Engineer: The target is protein farnesyltransferase/geranylgeranyltransferase type-1 subunit alpha: MVDQNQEHKSDSPDLYDTADVFNYVLYRDRPEWKDVQPIAQDDGPARVVQIAYSTKFSDVYDYFRAVLKSGEKSLRALSLVTDAITLNPANYTVWIYRLEIVKHLKADLHNELDYISNVIREFTKNYQVWQYRKTIVEMLNDPSGELEFTADILDMDSKNYHAWQYRQWVLTTFRSYNNS

The starting minibinder is: MSFAERLKAMYDDIEDQVDENDGPFTDEDFEALKEKYGLSDKTKEELFQLFDELYFAEENGIEFKGPQ

Co-folded model of the target and the binder:
Amino acid sequence: MVDQNQEHKSDSPDLYDTADVFNYVLYRDRPEWKDVQPIAQDDGPARVVQIAYSTKFSDVYDYFRAVLKSGEKSLRALSLVTDAITLNPANYTVWIYRLEIVKHLKADLHNELDYISNVIREFTKNYQVWQYRKTIVEMLNDPSGELEFTADILDMDSKNYHAWQYRQWVLTTFRSYNNS
Amino acid sequence: MSFAERLKAMYDDIEDQVDENDGPFTDEDFEALKEKYGLSDKTKEELFQLFDELYFAEENGIEFKGPQ
Repeated sequence: MVDQNQEHKSDSPDLYDTADVFNYVLYRDRPEWKDVQPIAQDDGPARVVQIAYSTKFSDVYDYFRAVLKSGEKSLRALSLVTDAITLNPANYTVWIYRLEIVKHLKADLHNELDYISNVIREFTKNYQVWQYRKTIVEMLNDPSGELEFTADILDMDSKNYHAWQYRQWVLTTFRSYNNS
Repeated sequence: MSFAERLKAMYDDIEDQVDENDGPFTDEDFEALKEKYGLSDKTKEELFQLFDELYFAEENGIEFKGPQ
């Protein structure tokens, strides 16, 4: 009887709990970041893409520009880049710099593989997330788990070009695993 | 078709062909789609960066102008 009245809830909604929004602190309000001078975006004379930035988006990217200019490769910079990726996974520069930080810190690449797995599940059609996964797996030289991972994504989205191409790359590059 | 409309149509066509194939997409198929949508001047990497940017713009309700 109850579900017959749910015209705008025909399936159970996956609504976010908004309570987590109240825990976020802008970088400019973090005492541990007070040593960093944020760098505002340069408007440039030819704006190819015009994006309306939220306060949070501008705050994170102002600090990312500062970290990028200083060359800081630290755990706090890795956390900042993680936030920048979530806000815009299409930003090519933020992915390059994340890899530089990971290499500099000699971060555990299995943990990084877990990270990119979670990011891909959120942004399954983003090109950069799949390229980054490929790079991590190349560095590990270990494809175990990759066929299962791509199968999970393809169960969710059977027409995902990136998942199919990545799965093919795994199969052709690591033929010794395919023979087992 | 505008540039953005051609990008979106090409991406939709890629997904439709992947779905029909139940499998990967060949480089030859990709180049044929580039020709179909008048995008042969772009590399595969450039196109996927543009697809990402278009998706980001649509998700945030902002205008995508492309590289014009």

Analyst: All structures and outcomes here come from comparing computed models, not from measurements.

Engineer: The first trial changes binder Glu15 to Tyr and Glu63 to Gln. Glu15 forms a salt bridge with target Lys125, while Glu63 grazes target Gln50. What happens?

Analyst: Predicted binding is weaker. Tyr15 rests against target Lys125 and Lys159, but the salt bridge is gone, as is binder Asp19's hydrogen bond to target Ser158. Either loss could matter.

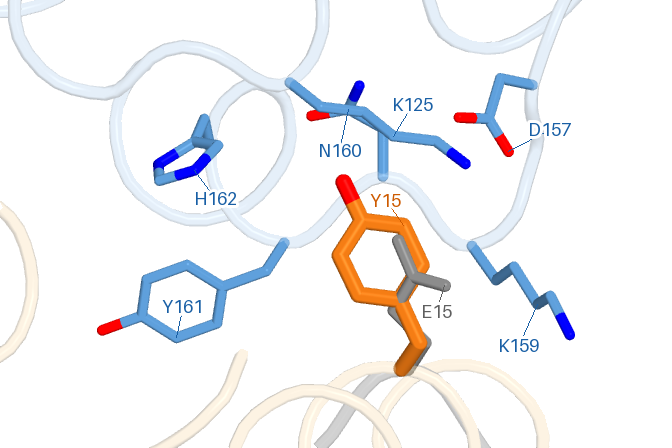
Glu15 to Tyr near target Lys125 and Lys159, with the old side chain gray, the new one orange and target residues blue. Dashes in these pictures mark polar contacts in a single prediction; the text goes by what most predictions agree on, which may be fewer bonds.

Engineer: What about Ile62 to Tyr and Phe64 to Val? Ile62 touches target Ile51 and Ala52, and Phe64 has no stable partner.

Analyst: This scores below the baseline, which is still the starting design. Val64 reaches target Val49, but Tyr62 keeps only Ile51, so the ring may fit this patch less well.

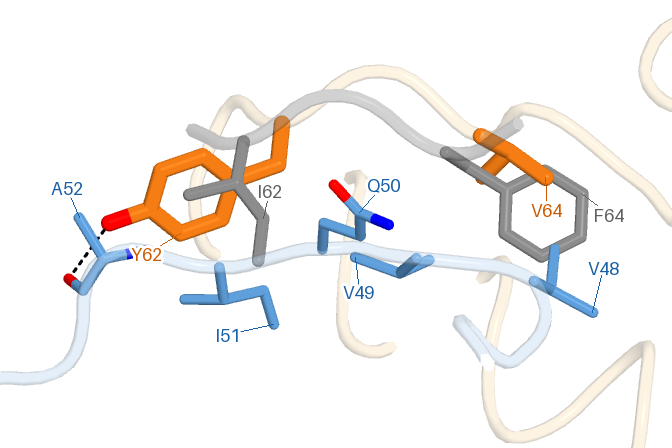
Ile62 to Tyr and Phe64 to Val beside target Val49, Ile51 and Ala52.

Engineer: And Asp16 to Asn with Phe30 to Arg? They only brush target Lys159 and Tyr161, respectively.

Analyst: Predicted binding is essentially unchanged, and the baseline stays. Asn16 has no lasting contact and Arg30 remains peripheral, which probably explains the tolerance.

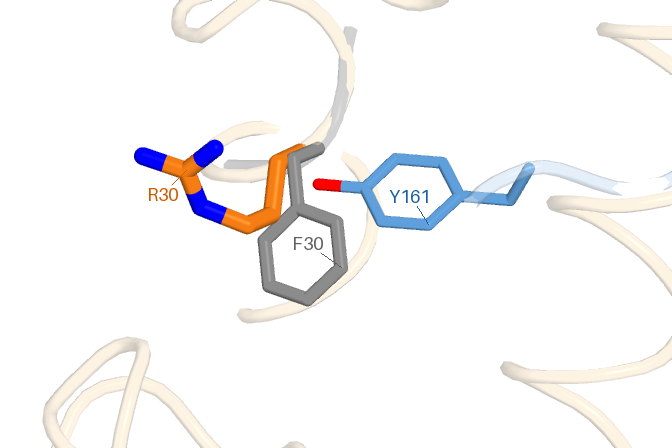
Phe30 to Arg near target Tyr161.

Engineer: In helix 3, take Lys44 to Arg and Phe48 to Leu. Lys44 hardly reaches target Tyr161, while Phe48 lies against target Tyr127, Tyr161 and His162.

Analyst: This is expected to be a stronger binder and becomes the baseline. Arg44 hydrogen-bonds to Tyr161, Leu48 keeps both tyrosines, and binder Phe30 now settles against Tyr161. A better fit around that ring seems likely, though neither mutation can be credited alone.

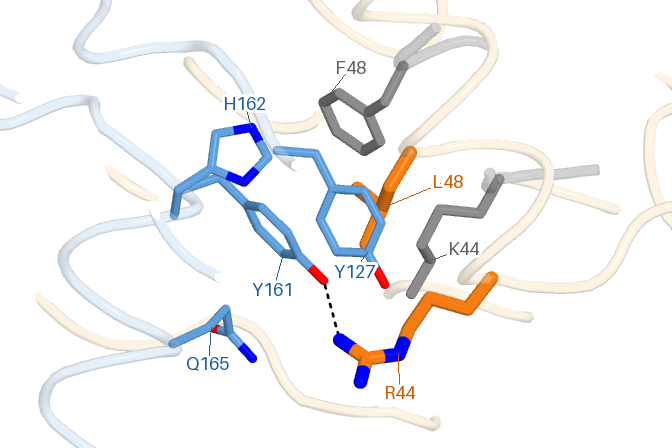
Phe48 to Leu and Lys44 to Arg with target Tyr127, Tyr161 and His162.

Engineer: Next come Glu15 to Ser and Gln49 to Phe. Glu15 pairs with target Lys125, and Gln49 hydrogen-bonds to target Gln128 and the Ala90 backbone.

Analyst: The variant is far less likely to bind, by the model, which cannot place it reliably. Serine has no charge and phenylalanine's side chain cannot make those hydrogen bonds, so polar anchors are plausibly lost on both helices.

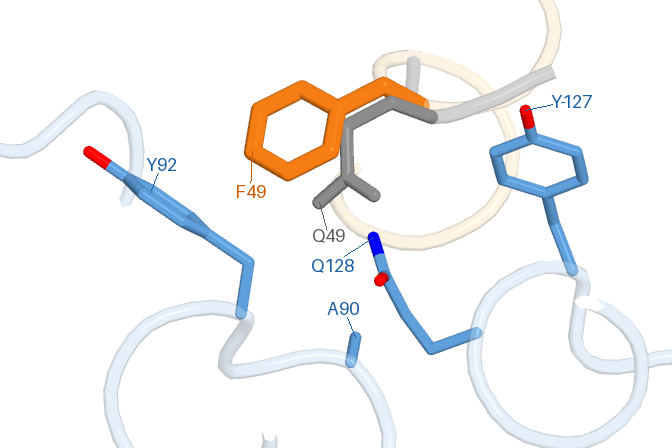
Gln49 to Phe near target Ala90, Tyr92 and Gln128.

Engineer: How about Asp19 to Met, Pro24 to Asp and Leu48 to Lys? On the target, Asp19 bonds to Ser158, Pro24 touches Trp164 and Gln168, and Leu48 meets Tyr127 and Tyr161.

Analyst: Predicted binding is weaker. Met19 loses the hydrogen bond and Asp24 disengages. Lys48 still touches both tyrosines, but brings a charge to a largely nonpolar contact. Any of these could contribute.

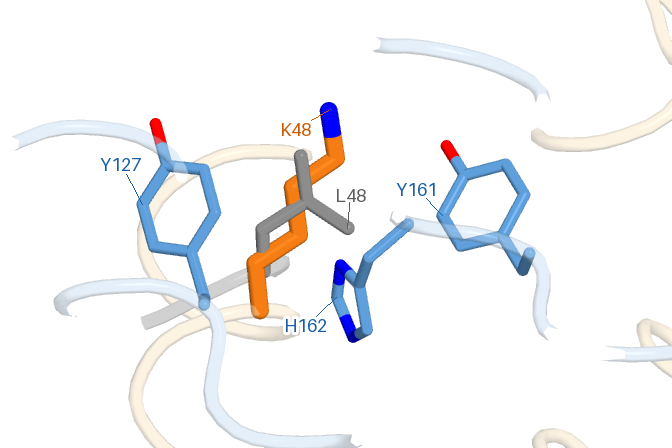
Leu48 to Lys beside target Tyr127, Tyr161 and His162.

Engineer: What of Phe25 to Asp with Glu45 to Asp? Phe25 rests on target Tyr161 and makes a backbone hydrogen bond to target Gln165. Glu45 skims target Tyr127.

Analyst: That scores far below the baseline. Asp45 gains a hydrogen bond to Tyr127, but Asp25 loses its hold, and binder Pro24 moves from target Trp164 and Gln168 to Tyr161. The phenyl ring probably anchors this loop.

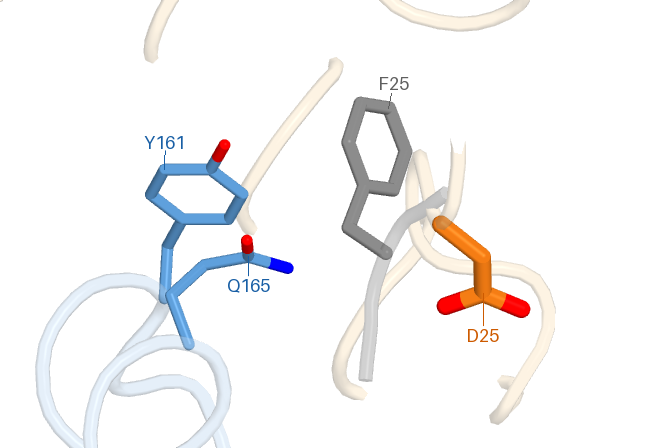
Phe25 to Asp near target Tyr161 and Gln165.

Engineer: Consider Glu15 to Met and Arg44 to Phe, at the salt bridge to target Lys125 and the hydrogen bond to target Tyr161.

Analyst: Predicted binding is much weaker, and no convincing arrangement emerges. Neither nonpolar side chain can reproduce those interactions, which is a possible cause.

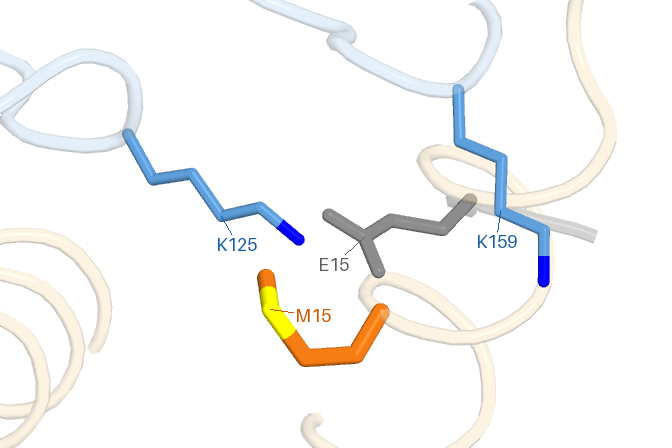
Glu15 to Met, overlaid on the baseline's pose, with target Lys125 and Lys159.

Engineer: And Asp52 to Val with Glu53 to Asp? Asp52 hydrogen-bonds to target Asn126 and the backbone of Tyr127 and Gln128. Glu53 just grazes target Ala90.

Analyst: This is expected to be a far weaker binder, with no dependable placement. A carboxylate suits backbone amides and valine cannot bond to them, so I suspect position 52, although it isn't tested alone.

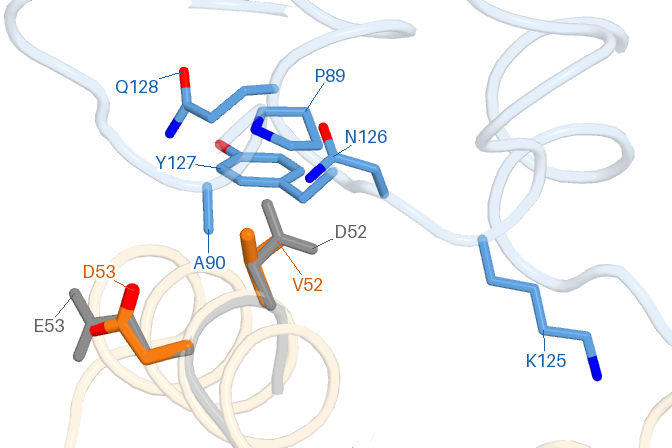
Asp52 to Val and Glu53 to Asp, overlaid on the baseline's pose, with target Ala90, Asn126, Tyr127 and Gln128.

Engineer: Now Tyr11 to Ala, Gln49 to Asn and Phe56 to Met. On the target, Tyr11 brushes Lys125 and His162, Gln49 bonds to Ala90 and Gln128, and Phe56 contacts Phe57 and Asn88.

Analyst: By the model, it is much less likely to bind. Its position is too uncertain to read contacts, but asparagine may be too short, and methionine may replace the ring poorly.

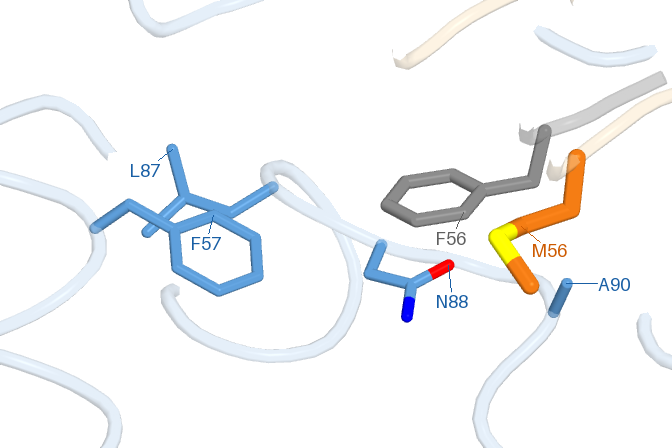
Phe56 to Met near target Phe57 and Asn88.

Engineer: What about Asp22 to Asn, Glu53 to Tyr and Phe56 to His? The first two lightly touch target Trp164 and Ala90, respectively, and Phe56 meets target Phe57 and Asn88.

Analyst: It scores below the baseline. Asn22 and Tyr53 engage their partners more closely, but His56 loses Phe57, and binder Gln49 loses its hydrogen bonds. Those losses apparently outweigh the added packing.

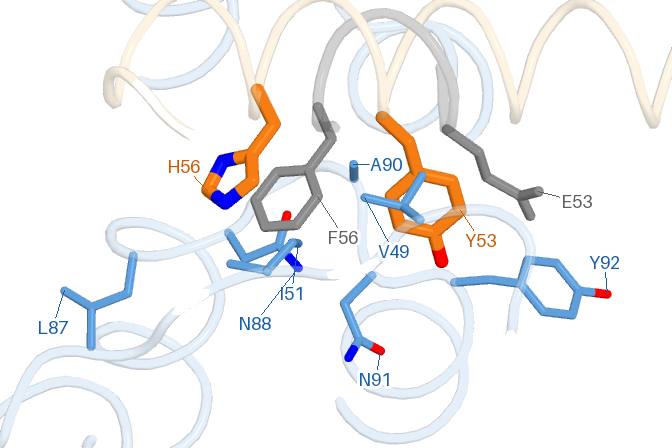
Phe56 to His and Glu53 to Tyr near target Asn88 and Ala90.

Engineer: Take Val18 to Met and Leu48 to His. Val18 sits among target Lys159, Tyr161 and Trp164, and Leu48 against target Tyr127 and Tyr161.

Analyst: Predicted binding is far weaker. Both new residues keep those neighbors, yet the binder shifts, separating its Glu15 from target Lys159 and its Pro24 from target Trp164. Extra length at 18 or polarity at 48 may disturb the fit.

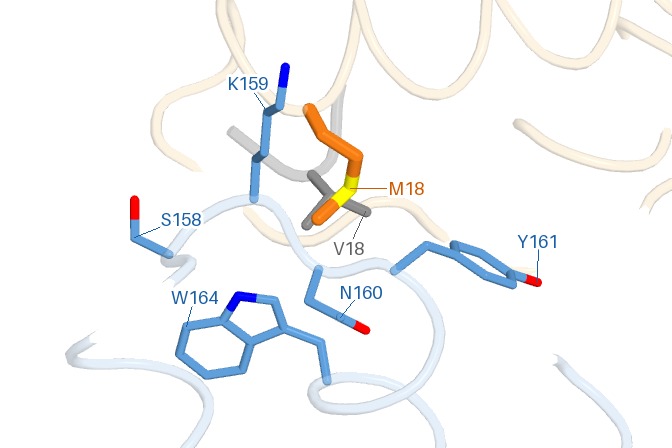
Val18 to Met among target Lys159, Tyr161 and Trp164.

Engineer: Suppose Glu15 to Met comes with Arg44 to Glu, again at the links to target Lys125 and Tyr161?

Analyst: This is expected to be a weaker binder. Met15 touches target Lys159 but has no salt bridge, while Glu44 still hydrogen-bonds to Tyr161. That bond may explain why the drop is smaller than with Met15 and Phe44.

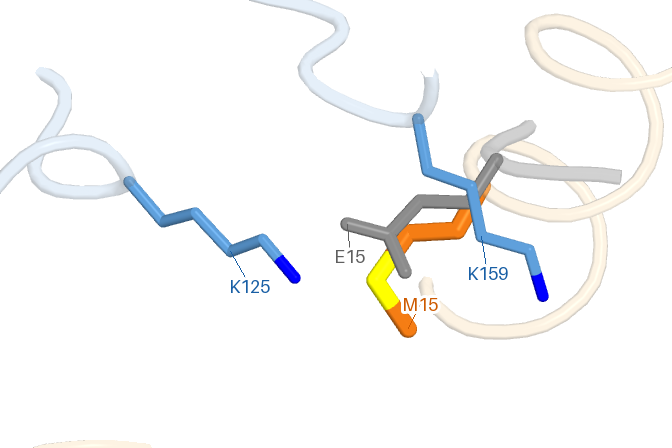
Glu15 to Met beside target Lys125 and Lys159.

Engineer: How do Ala4 to Val and Ile14 to Met fare? Ala4 has no regular contact, and Ile14 leans on target Tyr161.

Analyst: The pair scores above the baseline and is carried forward. Val4 stays off the target and Met14 still touches Tyr161. Flexible methionine might fit the ring better, but the contacts don't establish why.

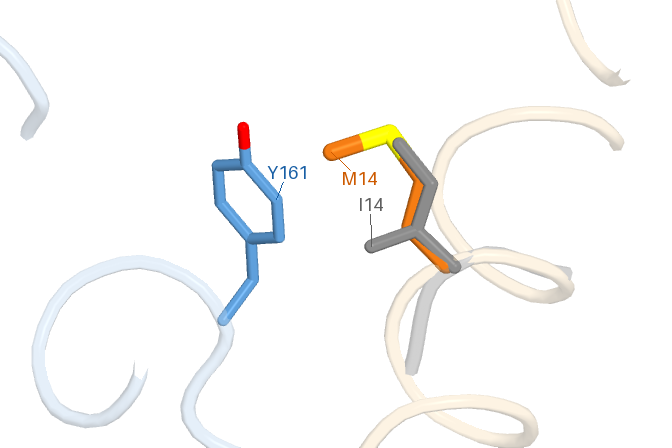
Ile14 to Met beside target Tyr161.

Engineer: And Gly23 to Ile with Phe25 to Gln? Gly23 skims target Trp164, while Phe25 engages target Tyr161 and Gln165.

Analyst: Predicted binding is much weaker. Gln25 keeps the backbone bond to Gln165 but loses Tyr161, and binder Asp16 and Asp19 let go of target Lys159. As with Asp25, the missing ring is a likely cause, though replacing glycine could also strain the loop.

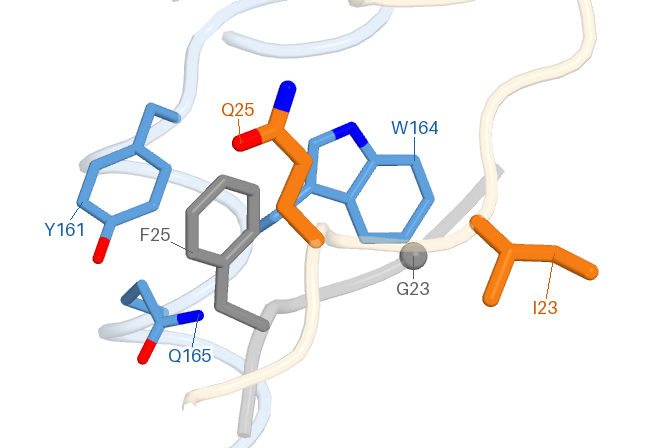
Phe25 to Gln and Gly23 to Ile near target Tyr161, Trp164 and Gln165.

Engineer: What about Thr26 to Ser, Leu39 to Phe and Gly66 to Ala? All lie in loops without persistent target contacts.

Analyst: The variant is more likely to bind, by the model, and becomes the baseline. The new residues don't engage the target either, so contacts leave the gain unexplained.

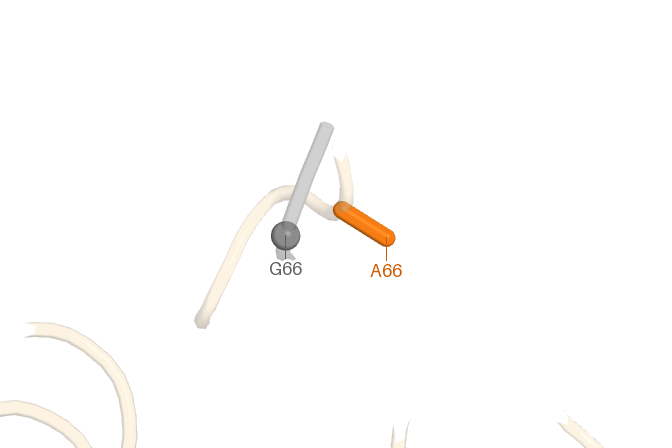
Gly66 to Ala, with no target residue close enough to draw.

Engineer: Which design is best overall?

Analyst: That one, with predicted binding far stronger than at the start. It carries Ala4 to Val, Ile14 to Met, Thr26 to Ser, Leu39 to Phe, Lys44 to Arg, Phe48 to Leu and Gly66 to Ala: MSFVERLKAMYDDMEDQVDENDGPFSDEDFEALKEKYGFSDKTREELLQLFDELYFAEENGIEFKAPQ

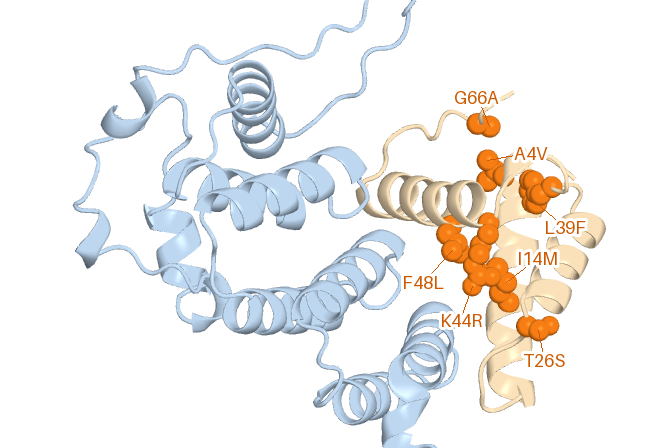
The whole final complex, with the target pale blue, the binder pale orange and side chains that differ from the start as orange spheres.

Engineer: So what does this target want from a binder?

Analyst: The predictions favor nonpolar packing around target Tyr161 and nearby Tyr127 and Trp164, supplied by binder Met14, a compact Val18, Pro24, an aromatic Phe25 and Leu48. Binder Arg44 adds a hydrogen bond to Tyr161, and binder Phe56 offers a ring to target Phe57.

They also favor specific polar partners: binder Glu15 for target Lys125, binder Gln49 for target Ala90 and Gln128, and binder Asp52 for target Asn126 and the adjoining backbone. They disfavor nonpolar replacements at these anchors and polar ones at binder positions 25, 48 and 56. Since the mutations come in groups, each single-position preference remains an inference.